A binder for this PhoU domain-containing protein must solve a mixed chemical problem. The site combines helices rich in leucine and isoleucine, whose surfaces favor burial, with charged residues that favor water, and a neighboring loop adds aromatic rings. All structures here are computed, and each effect comes from comparing predicted interfaces rather than from measurement.

Target: MLRNLFLWWKEDILLRQALEETMQALDKVNRMFCFAMEVLLKGKGEGRSIYDMDKEVNRLQIDIRKKILEHLAINPKQDITASLVLITIIIDIERIGDFTKNIVELQEMCSGERLEKGKYILEVEEIRGKLERLLEETKKVFMDADVQKAKPLMSEYTWIAHKCDSLLNLLTGEEGLKAREVLVYGLLFRYLKRIDIHARNICSSVVNPFHKLGYKPE

Starting binder: DDDDDDREIILIQAQALADVFAEMGSEEFAREAKSEVQDIIDNSGGKSPEEIAQEVVEVFRRYYRKLNR

Co-folded model of the target and the binder:
Amino acid sequence: MLRNLFLWWKEDILLRQALEETMQALDKVNRMFCFAMEVLLKGKGEGRSIYDMDKEVNRLQIDIRKKILEHLAINPKQDITASLVLITIIIDIERIGDFTKNIVELQEMCSGERLEKGKYILEVEEIRGKLERLLEETKKVFMDADVQKAKPLMSEYTWIAHKCDSLLNLLTGEEGLKAREVLVYGLLFRYLKRIDIHARNICSSVVNPFHKLGYKPE
Amino acid sequence: DDDDDDREIILIQAQALADVFAEMGSEEFAREAKSEVQDIIDNSGGKSPEEIAQEVVEVFRRYYRKLNR
């Protein structure tokens, strides 16, 4: 359970620094998601900037893993649970960053057409707004180790993955769009679903033991 | 089954940590640590997740100390 991280924060500088860098990485992937959606939907910003943002996330991930490894190797009072939970969270952060890059890359498939005028824009904007809220709330419940807030958050946002699946099923019967447009929406809904799953996995770190991360709370 | 899922999660966690040895300059230690972790997981029947995690940590302690000697 993450509650033990506050005890190690007080007594172990390496684990404290790893946790602080994890919060920085969470902030950066939240910004990467917002940026990627603005690039794809509205053409705002220089899409190539996503790769510079990802380099910083990758630098943080490597540094965090090194600190965790050193903590485990030299500290006689190491916290194995907190260390493994942080490793899982870092993996989820990396995956979210990868999907934000994939979202930006969809712009090249649009061939100058704007998704903001597309048939499914209202559904995309709804999912976007909910994911932005999920990402922000995930950071807050993780920082506070708040089990009471994490459980409702996990269950409330499962609908995003289901909504993405429903939209993918609708696309299989779509007749009013070009094949390229169907492909862009299909990939977009897939990437948004994956971001939802990974953000909820981070939330699960507050409520589940380290070997059950990703399961819904009982 | 749930025990297989638990072992898979621990394996993913441990492999991600073992990759750090490559970033610290030893692809060989990363590869060797991953192999030892895989053996621990493969022989983990009847062990609790905490027992498995402790065995994995001892692998990382040995390789970390070898690297920094």

The binder meets the site with helices 1 and 3. Mutations are named by binder position.

The first trial, L17Q/V20I, alters helix 1, where L17 touches target I68 and L69, and V20 touches target R65, K66 and L69. With both present, the binder's hold is predicted to loosen sharply. No reliable pose emerges. Burying a polar amide among hydrocarbons is a plausible cost, though the larger isoleucine may contribute.

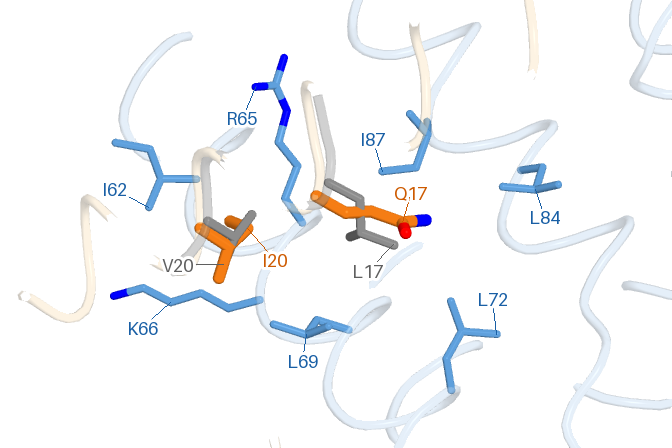
L17Q/V20I laid onto the earlier pose near target R65, K66 and L69, with old side chains gray, new ones orange and target residues blue. Only one of the repeated predictions is pictured each time, with dashes for its possible hydrogen bonds; the text goes by what most predictions agree on, which may be fewer bonds.

D6N/A16L replaces an aspartate that hydrogen-bonds to target H211 and forms a salt bridge with K212, and an alanine beside target I91. Next to the starting design, this variant is expected to bind far worse. L16 reaches target R65, but N6 only grazes F210, and binder I9 and I10 leave H211. The bulkier leucine may displace the helix.

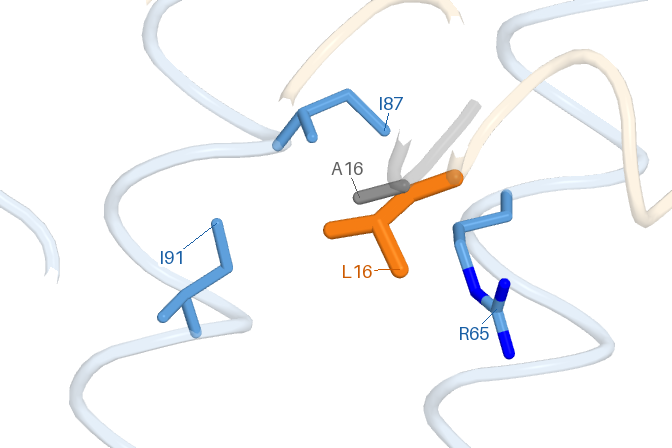
A16L with target R65, I87 and I91.

D5M/F60W changes an aspartate without steady target contact and a phenylalanine resting on target L69. With these in place, predicted engagement is far worse, and the pose becomes uncertain. Tryptophan may be too large here, although its effect cannot be separated from the methionine's.

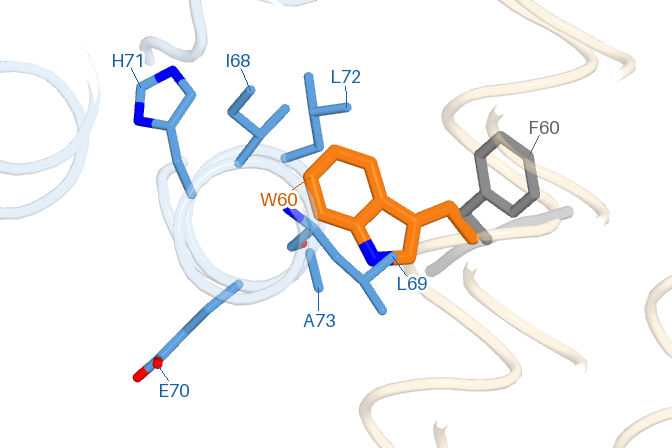
F60W laid onto the earlier pose near target L69, L72 and A73.

In I9F/E23L, the original isoleucine lies against target H211 and K212, and the glutamate against target I62. The pair greatly weakens modelled binding. No dependable pose remains to explain why, but a rigid ring may fit poorly beside the target loop.

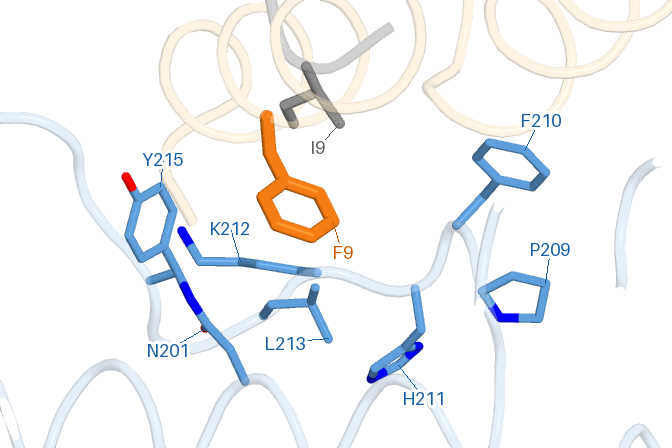
I9F with target F210, H211 and K212.

S26D/P49I alters a binder loop serine without steady target contact and a helix 3 proline touching target H211. Given both mutations, the predicted hold loosens greatly. I49 meets target L213 instead, D26 makes no steady contact, and binder D6 loses its salt bridge. Proline's compact ring may help seat the binder against the target loop.

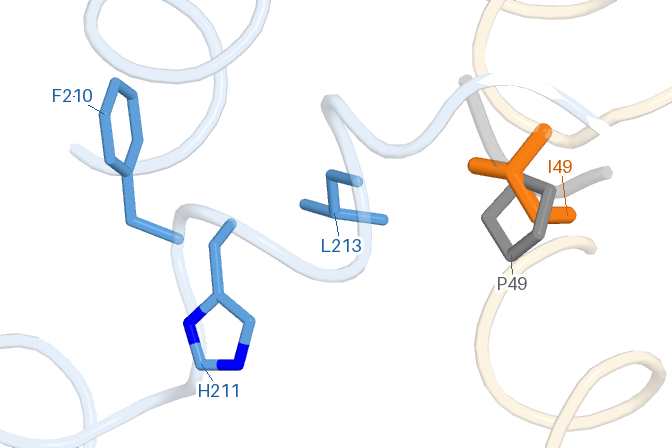
P49I with target F210, H211 and L213.

A16S/R65F replaces the alanine beside target I91 and a binder arginine that only brushes target A73. Next to the starting design, the variant is predicted to bind better, and it becomes the best design so far. S16 keeps the I91 contact and hydrogen-bonds to target R65, while F65 settles against A73. Binder V57 and R61 gain target P76, though R61 loses hydrogen bonds. A small hydroxyl and added nonpolar burial could each help.

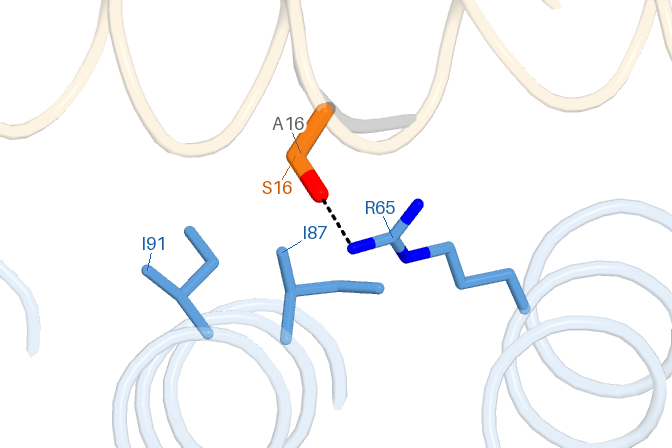
A16S with target R65, I87 and I91.

D6E/F60L revisits the aspartate paired with target H211 and K212 and the phenylalanine on target L69. With these in place, modelled engagement improves on the best design so far, and both are carried forward. E6 keeps the H211 hydrogen bond and touches K212 without a salt bridge, while L60 scarcely reaches L69. Binder Q13 gains a hydrogen bond to the target's L84 backbone. The helices may sit more comfortably, but neither mutation can be credited alone.

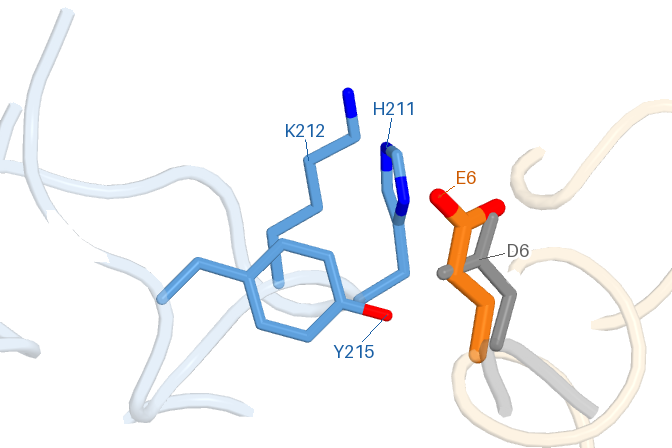
D6E with target H211, K212 and Y215.

E23D/I41V shortens the glutamate touching target I62 and a helix 2 isoleucine without steady target contact. The pair leaves predicted binding about as it is and is not kept. D23 still reaches I62 and V41 stays out of the interface, so the lost carbons seem dispensable.

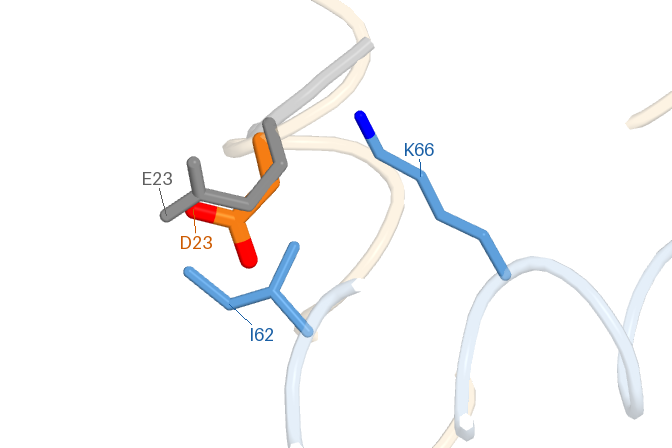
E23D with target I62 and K66.

D2E/I9M changes an aspartate grazing target Y215 and the isoleucine against target H211 and K212. With both present, the hold is expected to stay much the same, so the best design so far stands. E2 remains marginal, and M9 touches target H211 and L213. A flexible nonpolar chain can apparently adapt to this loop.

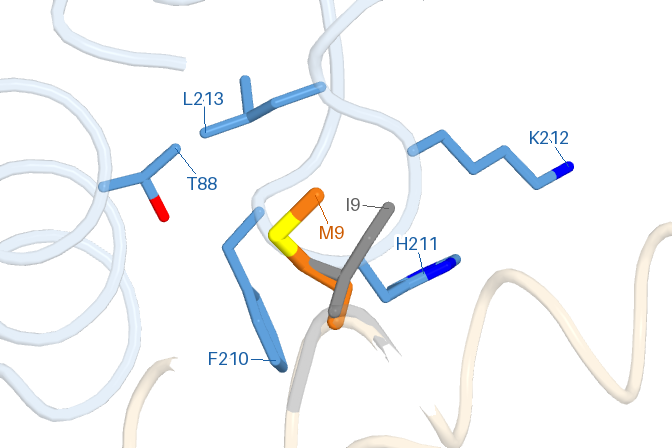
I9M with target H211, K212 and L213.

I9F/V57L alters that same isoleucine and a valine nestled among target L72, P76 and I80. Next to the best design so far, it is predicted to bind far worse. F9 shifts to target L84 and F210, L57 loses P76, and binder Q13 loses its bond to the L84 backbone. Both variants containing F9 fare badly, suggesting that the ring is disruptive, though neither isolates it.

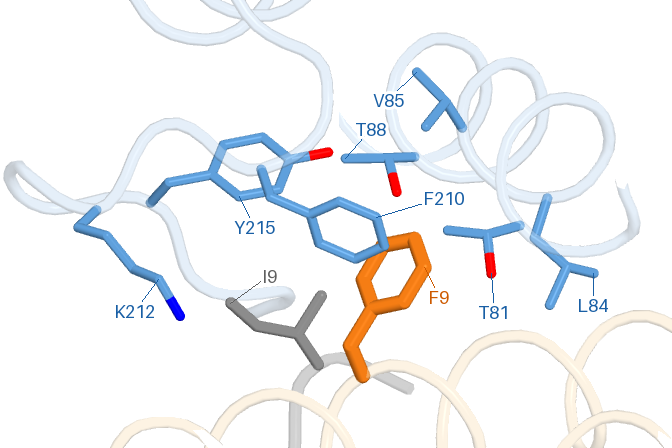
I9F with target L84, F210 and K212.

D2E/V37I pairs the aspartate near target Y215 with a helix 2 valine lacking steady target contact. With these in place, modelled engagement is about as good as before, and neither is retained. E2 forms a salt bridge with target K212, while I37 stays clear. An exposed ion pair probably gains little over contact with water.

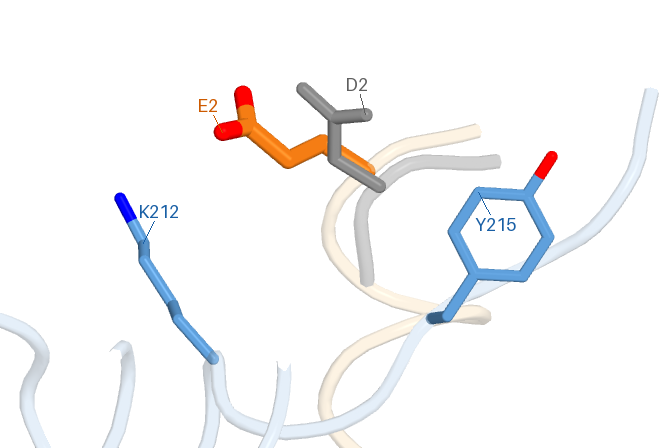
D2E with target K212 and Y215.

D2E/I52V changes the same aspartate and a helix 3 isoleucine with no steady target contact. The pair leaves predicted binding essentially unchanged and is set aside. Neither new residue holds a contact, suggesting that the E2 salt bridge is incidental.

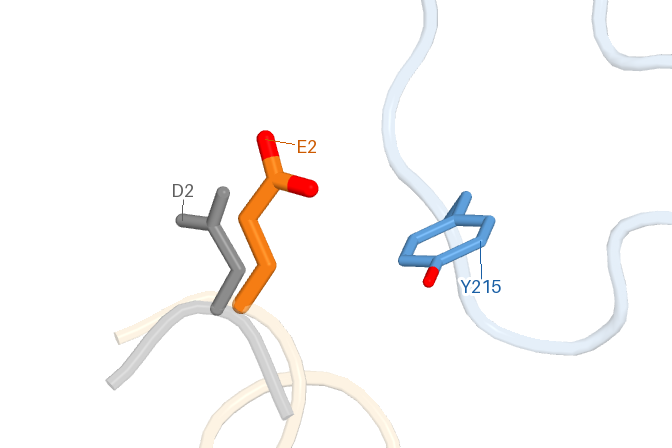
D2E with target Y215.

E6L/Q54E replaces the glutamate hydrogen-bonded to target H211 and a glutamine skimming target I80. Given both mutations, the predicted hold stays similar, and the best design so far remains. L6 has no steady contact and binder I9 and I10 leave H211, while E54 forms a salt bridge with target K77. Either that bridge compensates or position 6 matters less than its contacts suggest.

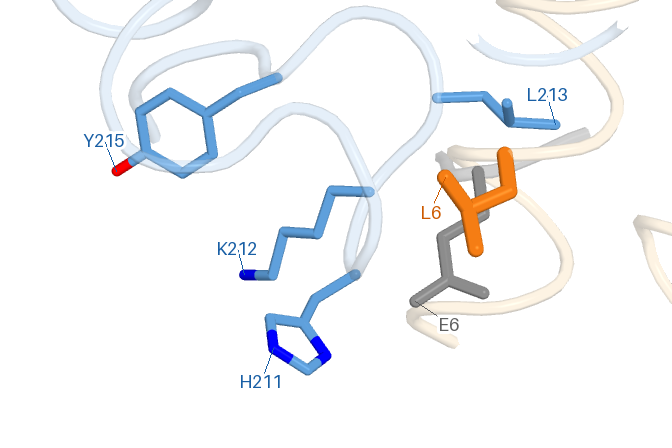
E6L with target H211, K212 and L213.

D2Q/D5P removes two aspartates at the fringe of target Y215. Next to the best design so far, the variant is expected to bind about equally well and is not adopted. Neither replacement makes steady contact. Proline is probably tolerated because a helix's first turn needs no backbone amide hydrogen bond donors.

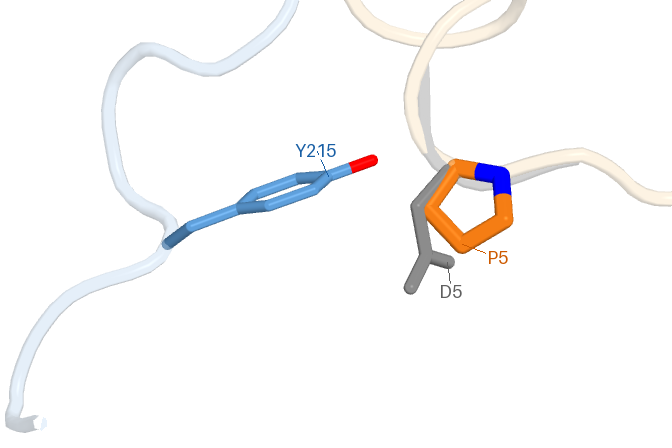
D5P with target Y215.

Q54R/F65Y changes the glutamine near target I80 and the phenylalanine on target A73. With these in place, predicted engagement is about level, so neither is kept. R54 leans on I80 and Y65 adds a hydrogen bond to the A73 backbone, but binder E6, I9 and I10 lose packing with target H211. Gains and losses may cancel.

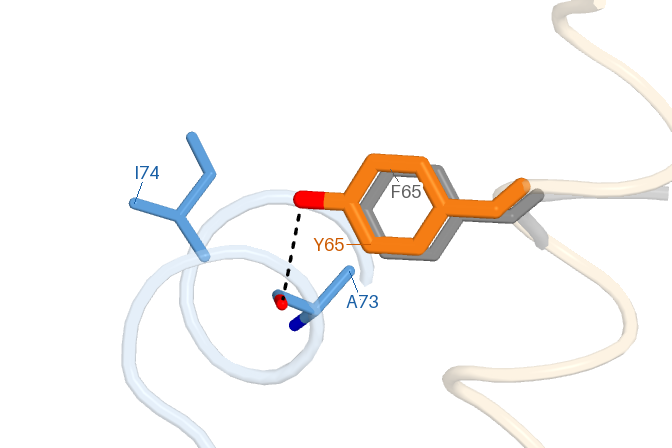
F65Y with target A73 and I74.

E23D/S35A alters the glutamate on target I62 and a helix 2 serine without steady target contact. The pair leaves modelled binding much as it is and is not carried forward. D23 again reaches I62 and A35 stays clear, suggesting that either acidic side chain serves at position 23.

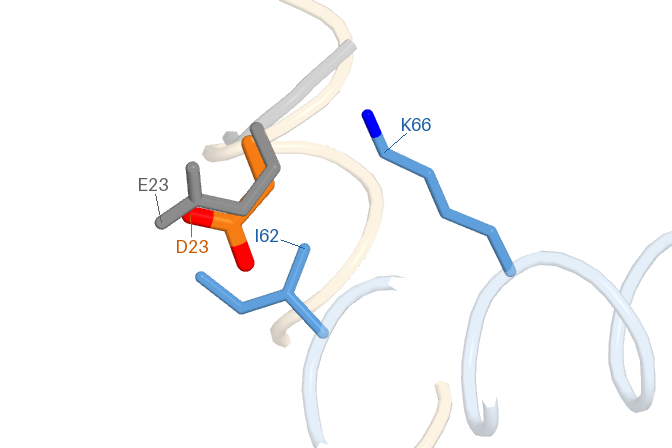
E23D with target I62 and K66.

L17W/P49N replaces the leucine among target I68, L69 and I87 and the proline on target H211. With both present, the hold is predicted to loosen drastically. No credible pose is found. Tryptophan may overfill the leucine's space, and asparagine may be a poor substitute for proline's nonpolar ring.

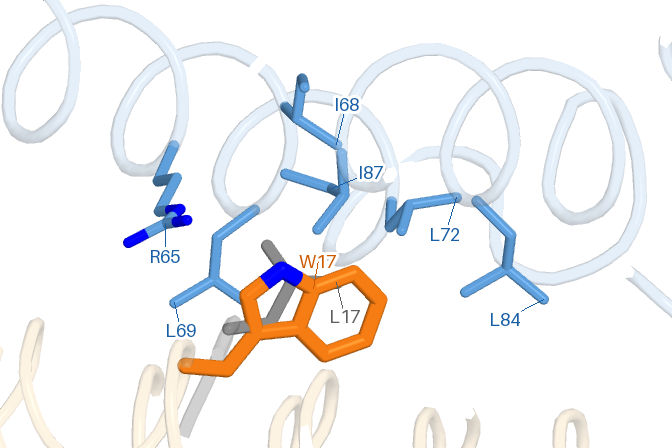
L17W laid onto the earlier pose near target I68, L69 and I87.

The best design overall carries D6E/A16S/F60L/R65F. It has a confidently modelled interface and is predicted to bind far better than the start.

Final binder: DDDDDEREIILIQAQSLADVFAEMGSEEFAREAKSEVQDIIDNSGGKSPEEIAQEVVEVLRRYYFKLNR

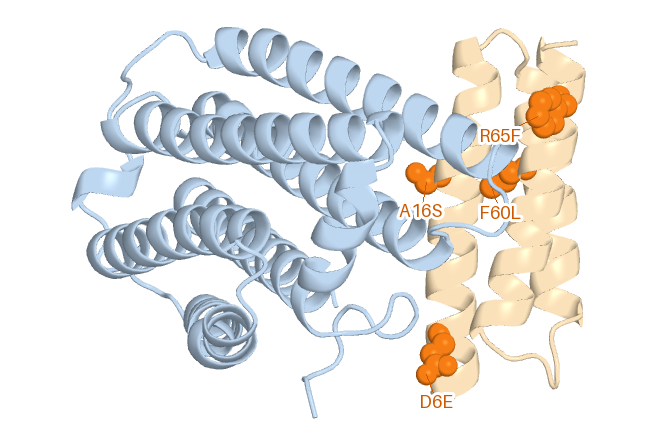
The final complex, with the target pale blue, the binder pale orange and side chains that differ from the start as orange spheres.

The predictions favor closely fitted nonpolar side chains along the target helices. Binder L17, V20, F21 and Y64 gather around target L69, V57 meets target L72, P76 and I80, and an aromatic residue at binder position 65 covers target A73. Binder Q13 supplies hydrogen bonds to target T88 and the backbones of L84 and F210, and binder R61 bonds to the A73 backbone. Against the target loop at F210 to K212, the models favor isoleucine or methionine at binder position 9, together with I10, P49 and A53.

The favored design also has glutamate at position 6, a small residue at 16 and leucine at 60, while extra salt bridges at the rim bring no clear predicted gain. Because mutations come in pairs, individual blame remains uncertain, but the predictions argue against phenylalanine at 9, leucine at 16 or 57, glutamine or tryptophan at 17, tryptophan at 60, and replacing the proline at 49.